Side-chain changes in a nanobody designed against a bacterial DUF3253 domain-containing protein

Target, a bacterial DUF3253 domain-containing protein (possibly one domain of it): MTALKPTDAQLRDALLAKAAARRPGTTFCPSEVARDLAADWRPLMEPLRHAARELARDGRLRVTQKGGPLDAEVPWQGPIRLSLA

Starting binder, a 124-residue nanobody: EVQLVESGGGLVQPGGSLRLSCAASGFSISNAFMSWVRQAPGKGLEWIGRIYISGTLDYNPSLKSLVTISRDNSKNTLYLQMNSLRAEDTATYYCAKDRPTIKGGGFIFYMDYWGQGTTVTVSS

A model of the two together, with the target as the first chain:
Amino acid sequence: MTALKPTDAQLRDALLAKAAARRPGTTFCPSEVARDLAADWRPLMEPLRHAARELARDGRLRVTQKGGPLDAEVPWQGPIRLSLA
Amino acid sequence: EVQLVESGGGLVQPGGSLRLSCAASGFSISNAFMSWVRQAPGKGLEWIGRIYISGTLDYNPSLKSLVTISRDNSKNTLYLQMNSLRAEDTATYYCAKDRPTIKGGGFIFYMDYWGQGTTVTVSS
Repeated sequence: MTALKPTDAQLRDALLAKAAARRPGTTFCPSEVARDLAADWRPLMEPLRHAARELARDGRLRVTQKGGPLDAEVPWQGPIRLSLA
Repeated sequence: EVQLVESGGGLVQPGGSLRLSCAASGFSISNAFMSWVRQAPGKGLEWIGRIYISGTLDYNPSLKSLVTISRDNSKNTLYLQMNSLRAEDTATYYCAKDRPTIKGGGFIFYMDYWGQGTTVTVSS
């Protein structure tokens, strides 16, 4: 049995769908989306973080860490939180 | 409350073109998956296509050459451009707001909210 690999477009839409479904003022972690997409989800973490950065650059997602905003242009280290921009 | 109102239907000659509109209220279409669906008289529902939140377009392969979906986020309006219309394109056309479920690396969609439809008749 062959599992399909999500495309970059599918990853972006999955992040946006999660963000759009949440109540205003709440955030989610990229791993929640990774787990939605695959049982073996850890390999999706780096592609999802990349997609989140691109969406933040486009003004579609807000990225925070420990309650404060993160700049999309700097390296992100450690856990991040996402919300609809 | 979510509302969808289709417009732009009418009588058109074979070979003609028509643009349908779907005015949305109660939500922002820039944050939604949206579909167009049609139903010819006496037939079942036929999915035409979907615009994703990202703007990605997905079309029914049998209709892809005849239609173009677009949106204008500033007007909160979805569009369906139809070209080279034929008698078999006579139908009531609906827009729908999709509810996505992420499963198995992709999306499963339910069409939660529908407009009342706009009727297109293609006849000489």

The site lay mostly on helical parts of the target, from Ala9 to Ala20 and at Asp36 and Leu37, with Arg60 in a loop and Leu84 in a strand. The binder's CDR1 reached Arg60, Leu84 and the helix around Asp13, CDR2 sat at Asp13 and Leu16, and CDR3 spanned from Asp13 and Ala14 to Asp36 and Leu37. Numbering runs sequentially along each chain and follows no antibody scheme.

All structures and outcomes here were predicted by computer, and none was measured. Each mutant was made from and compared with the best design so far, which I call the template.

The first mutant was Phe33→Met in CDR1, where the ring had rested against the target's Asp13 and Ala17. In this variant, the binder's predicted hold on the target was weaker. No reliable binding geometry emerged, but a flexible methionine may have covered the helix less well than a flat ring.

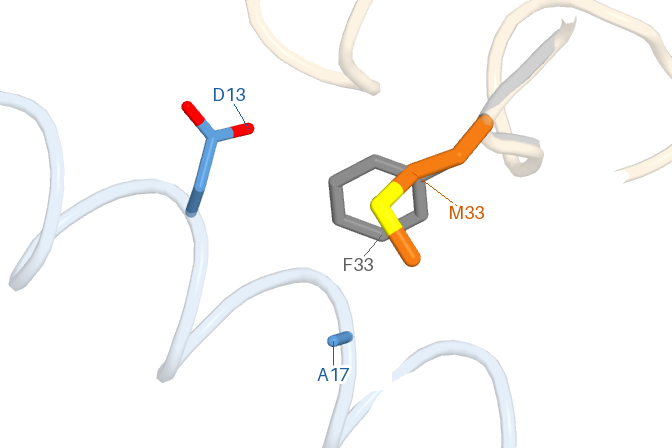
Phe33→Met laid onto the template's pose, with the old side chain gray, the new one orange, and target Asp13 and Ala17 blue. These views use one predicted model apiece and draw its polar contacts as dashes; the discussion ignores those that don't recur across predictions.

Gly105→His changed a CDR3 residue whose backbone had hydrogen-bonded to that of target Leu37. If tested, it was expected to come out behind the template. The mutant could not be placed with confidence; possibly the loop had no room for a side chain here.

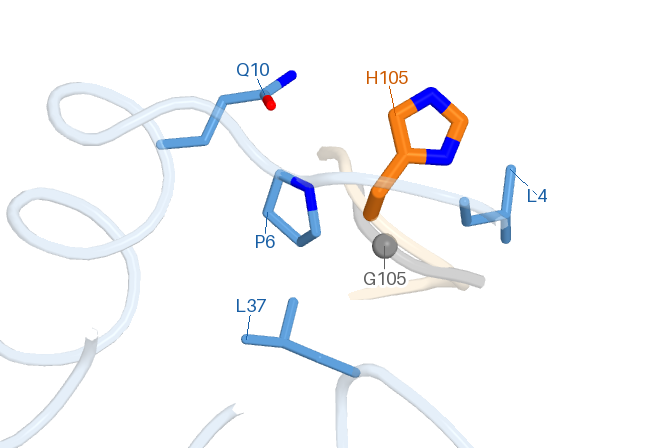
Gly105→His with target Leu4, Pro6, Gln10 and Leu37.

Ile53→Val shortened a CDR2 residue that had touched target Leu16 and made a backbone hydrogen bond to Asp13. Introduced into the binder, it compromised the computed affinity. The new contacts were uncertain, though valine, a carbon shorter, probably filled the hydrophobic patch less fully.

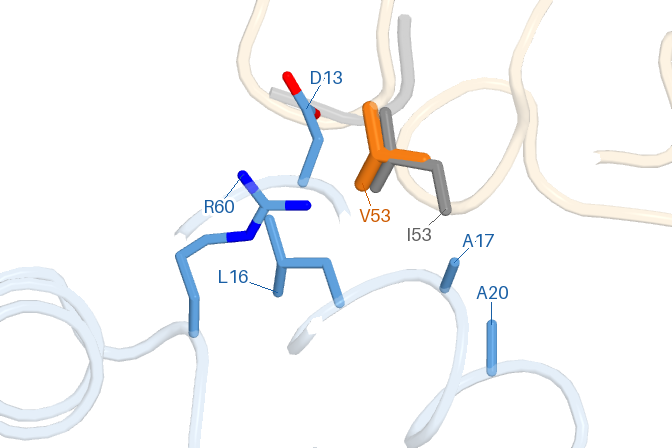
Ile53→Val with target Asp13, Leu16, Ala17, Ala20 and Arg60.

Ser54→Val replaced a CDR2 serine that had hydrogen-bonded to target Asp13 through both backbone and side chain. According to the prediction, this made the binder better at holding the target, and the mutant became the template. Valine kept the backbone bond and lay against the target's Arg12 and Asp13. Charged residues also have carbon stems, and covering these was apparently worth more than the hydroxyl's bond.

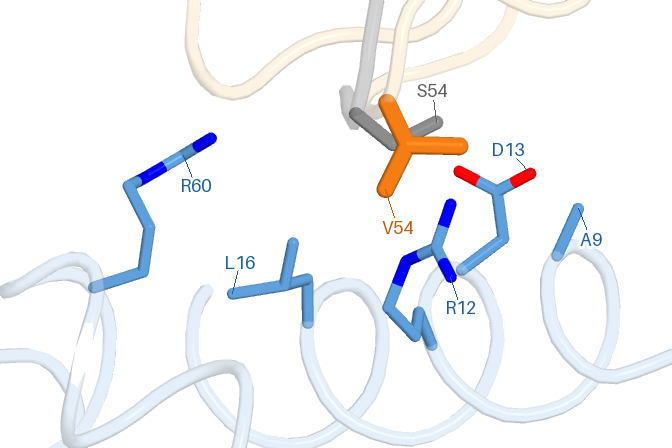
Ser54→Val with target Ala9, Arg12, Asp13 and Leu16.

Ile53→Arg put a charge where isoleucine, in this template, had contacted target Leu16 and Ala17 while its backbone bonded to Asp13. After the change, the binder showed a large loss in predicted affinity. No dependable pose was found. A long, charged side chain was presumably a poor match for that nonpolar surface.

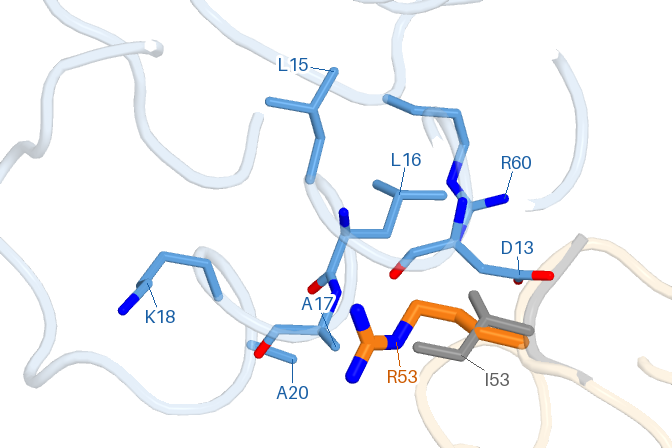
Ile53→Arg laid onto the template's pose, with target Asp13, Leu16, Ala17 and Arg60.

Ile53→Trp offered the same target residues, Leu16 and Ala17, a large aromatic ring in place of isoleucine. This variant's modelled grip was far weaker, and its position on the target was unresolved. Together with valine and arginine, it suggested that size and shape mattered here as well as hydrophobicity.

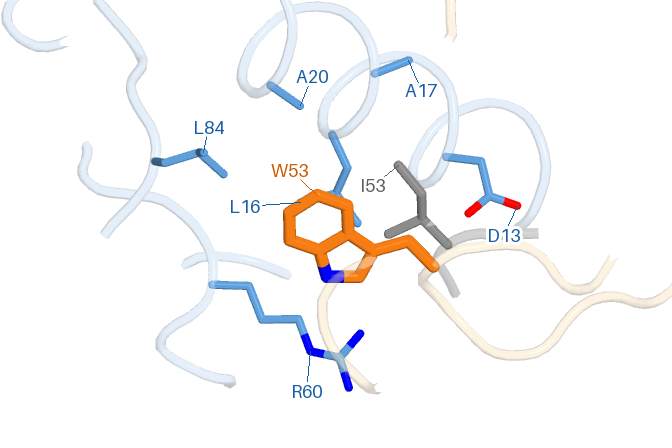
Ile53→Trp with target Asp13, Leu16, Ala17, Arg60 and Leu84.

Phe107→Leu removed a CDR3 ring that had lain across the target's Asp13, Ala14 and Ala17. It was predicted to finish far behind the template, and no trustworthy complex came out. Alanines leave a helix face fairly flat, which a broad ring likely covered better than a branched leucine could.

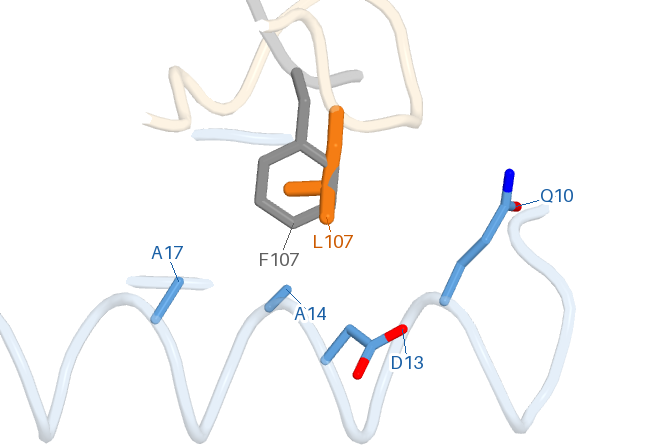
Phe107→Leu with target Gln10, Asp13, Ala14 and Ala17.

Gly104→Ala added a methyl group to a CDR3 residue that had only grazed target Asp36 and Leu37. The change improved the computed affinity and joined Val54 in the template. The backbone of Ala104 now hydrogen-bonded to that of Asp36. Alanine allows fewer conformations than glycine, so it may have steadied the loop in a shape suited to that bond.

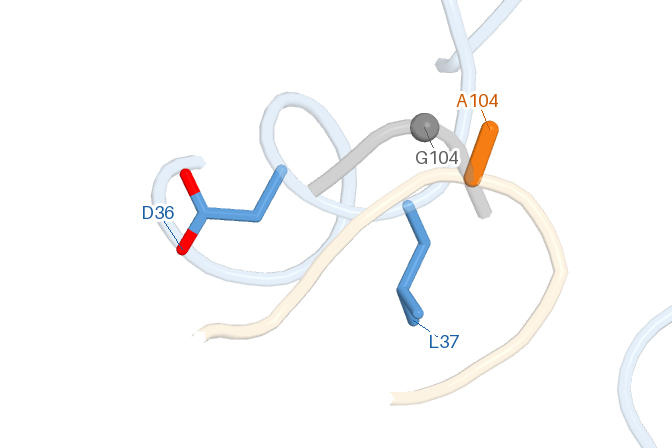
Gly104→Ala with target Asp36 and Leu37.

Val54→Ile lengthened the side chain that had lain against target Arg12 and Asp13. By the prediction, the binder was about as good at holding the target as before, and valine stayed. Isoleucine kept those contacts and the backbone bond and also reached target Ala9, an addition that seemed to bring little.

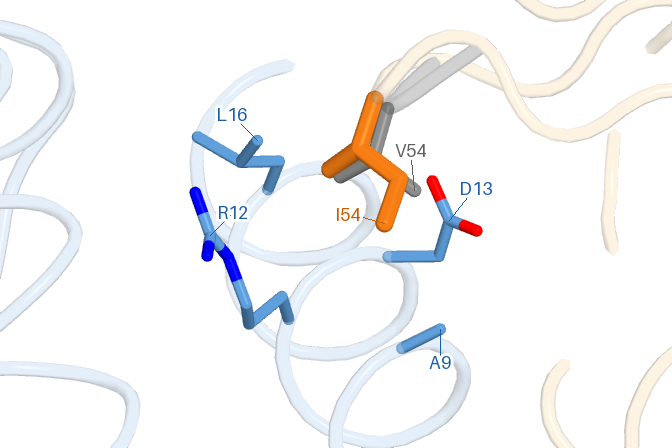
Val54→Ile with target Ala9, Arg12, Asp13 and Leu16.

Tyr52→Lys replaced a CDR2 ring that had leaned on target Asp13. Afterwards the binder showed a large loss in modelled affinity relative to the template. Lysine beside aspartate might suggest a salt bridge, but there was no reliable pose to support one, and the contacts left the loss unexplained.

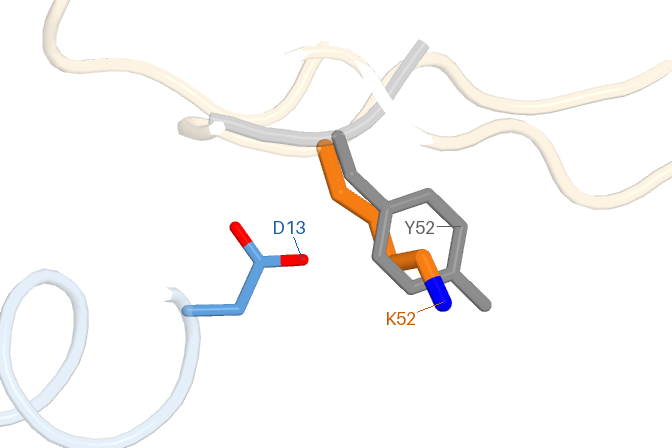
Tyr52→Lys with target Asp13.

Asn31→Glu altered a CDR1 residue that had hydrogen-bonded to target Arg60 and touched Leu84. In this mutant the predicted hold was much weaker, with no settled binding mode. Although its charge complemented Arg60, glutamate may have been too long for the space, or costly to strip of water beside Leu84.

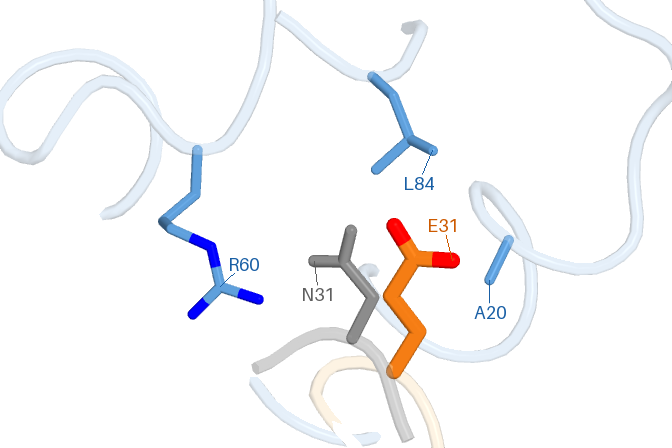
Asn31→Glu with target Ala20, Arg60 and Leu84.

Gly105→Ala changed a glycine that, in the current template, had only brushed target Gln10 and Leu37. In a test, it would be expected to trail the template. Alanine made no persistent contact with the target. Since even a methyl group was unfavorable, the loop may have needed glycine's backbone freedom here.

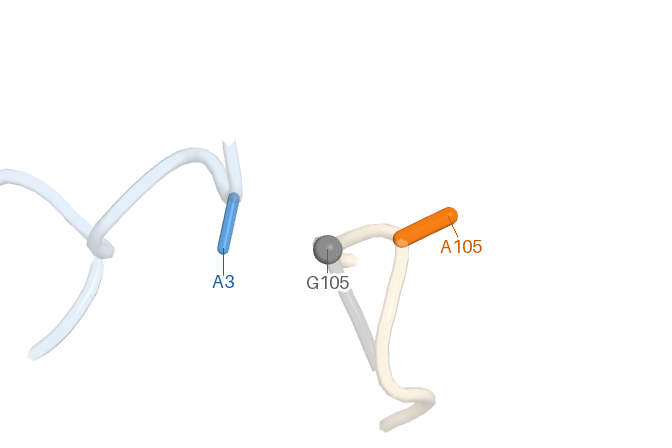
Gly105→Ala with target Ala3.

Gly105→Ile put a branched side chain at the same spot, where glycine had skimmed target Gln10 and Leu37. It severely compromised the computed affinity. Isoleucine did reach target Leu4, but gaining a contact need not improve an interface. As with histidine and alanine, a disturbed loop shape was a plausible cause.

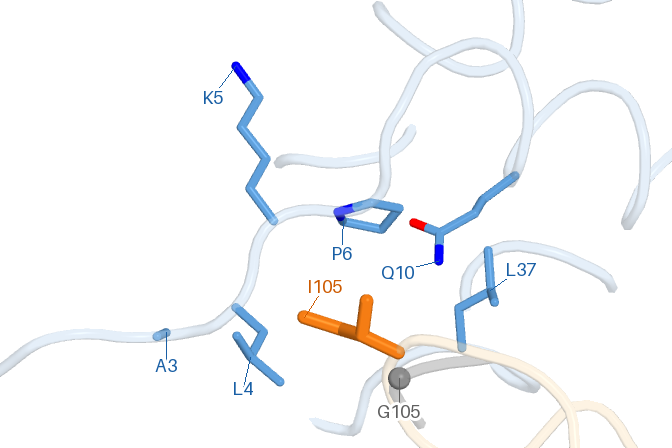
Gly105→Ile with target Leu4, Pro6, Gln10 and Leu37.

Val54→Arg exchanged the valine against target Arg12 and Asp13 for a long, positive side chain. According to the prediction, this made the binder far worse at holding the target. Its placement was uncertain, but repulsion from Arg12 and the loss of compact nonpolar contact could have outweighed any attraction to Asp13.

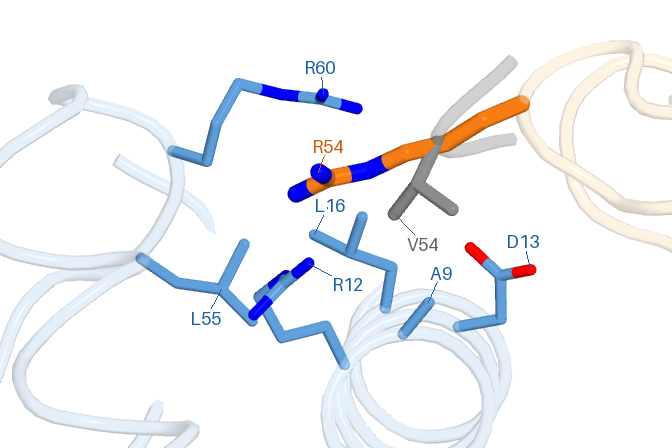
Val54→Arg with target Arg12, Asp13, Leu16, Leu55 and Arg60.

Val54→Met/Ile102→Met changed both that valine, on target Arg12 and Asp13, and a CDR3 isoleucine that had contacted target Ala14, Asp36 and Leu37. After these changes, the binder showed a loss in predicted affinity. Met54 kept valine's contacts and added target Leu16 and Leu55, while Met102 touched the same residues as before. Flexible methionines may have cost more to fix in place than β-branched residues, but neither change could be blamed alone.

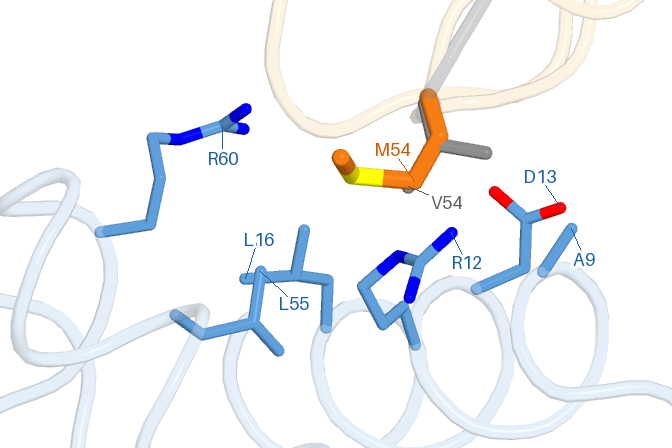
Val54→Met with target Arg12, Asp13, Leu16 and Leu55.

Tyr52→Ser/Lys103→Ile replaced the ring on target Asp13 and a CDR3 lysine that had made only glancing contact with target Asp36 and Leu37. This variant's modelled hold was stronger, and both changes entered the template. Ser52 hydrogen-bonded to Asp13, Ile103 stayed as peripheral as the lysine, and the binder's Phe33 lost its contact with target Ala17. A short hydroxyl side chain may have suited Asp13 better than tyrosine or lysine, but Ile103 could also have influenced the loop, and neither was tried alone.

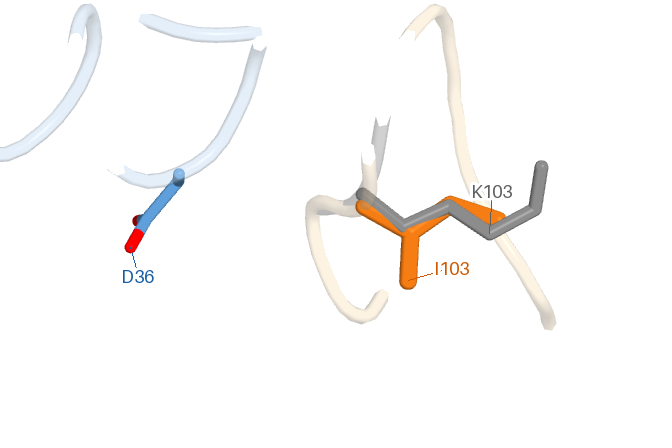
Lys103→Ile with target Asp36.

Ile53→Val was then made in this new template, where isoleucine still touched target Leu16 and Ala17. It was predicted to come out far behind. Valine kept the backbone bond to Asp13 and the contact with Leu16 but no longer reached Ala17, which supported the idea that isoleucine's extra carbon completed the fit.

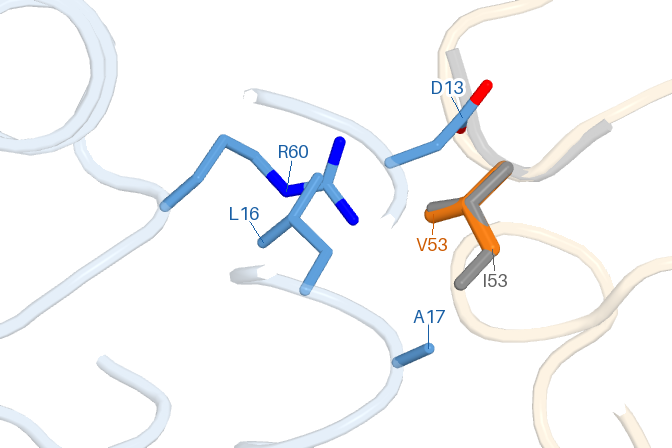
Ile53→Val with target Asp13, Leu16, Ala17 and Arg60.

The best design overall carried Tyr52→Ser/Ser54→Val/Lys103→Ile/Gly104→Ala. It was predicted to bind far better than the start, and its interface was modelled with confidence.

Its sequence: EVQLVESGGGLVQPGGSLRLSCAASGFSISNAFMSWVRQAPGKGLEWIGRISIVGTLDYNPSLKSLVTISRDNSKNTLYLQMNSLRAEDTATYYCAKDRPTIIAGGFIFYMDYWGQGTTVTVSS

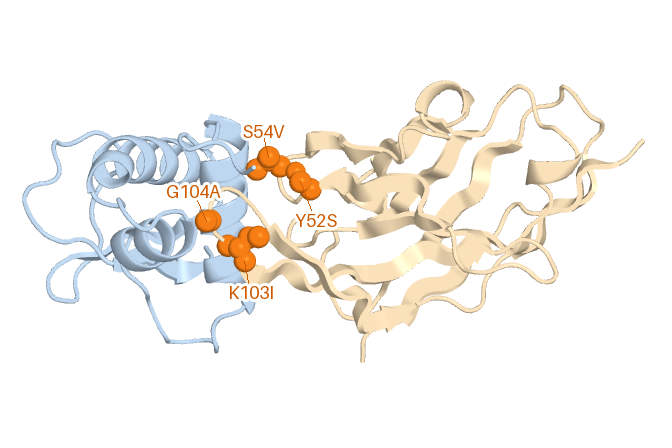
The whole final complex, with the target pale blue, the binder pale orange, and side chains that differ from the start as orange spheres.

For this target, the predictions favored a binder that surrounded Asp13 with hydrogen bonds and close-fitting nonpolar groups. In CDR2, that meant backbone bonds from positions 53 and 54, isoleucine at 53 against target Leu16 and Ala17, and valine or isoleucine at 54 against Arg12. Serine at 52 also bonded to Asp13 and was favored together with isoleucine at 103. Phenylalanine was preferred at binder positions 33 and 107 to cover the helix, and asparagine at 31 to meet target Arg60 and Leu84.

In CDR3, the favored design kept Ile102 against target Ala14, Asp36 and Leu37, with alanine at 104 and glycine at 105 pairing their backbones with those of Asp36 and Leu37. The predictions argued against any of the tried side chains at 105, a smaller or bulkier residue at 53, and paired methionines at 54 and 102. They argued strongly against the charges introduced at 31, 52, 53 and 54, even where the target offered an opposite charge nearby.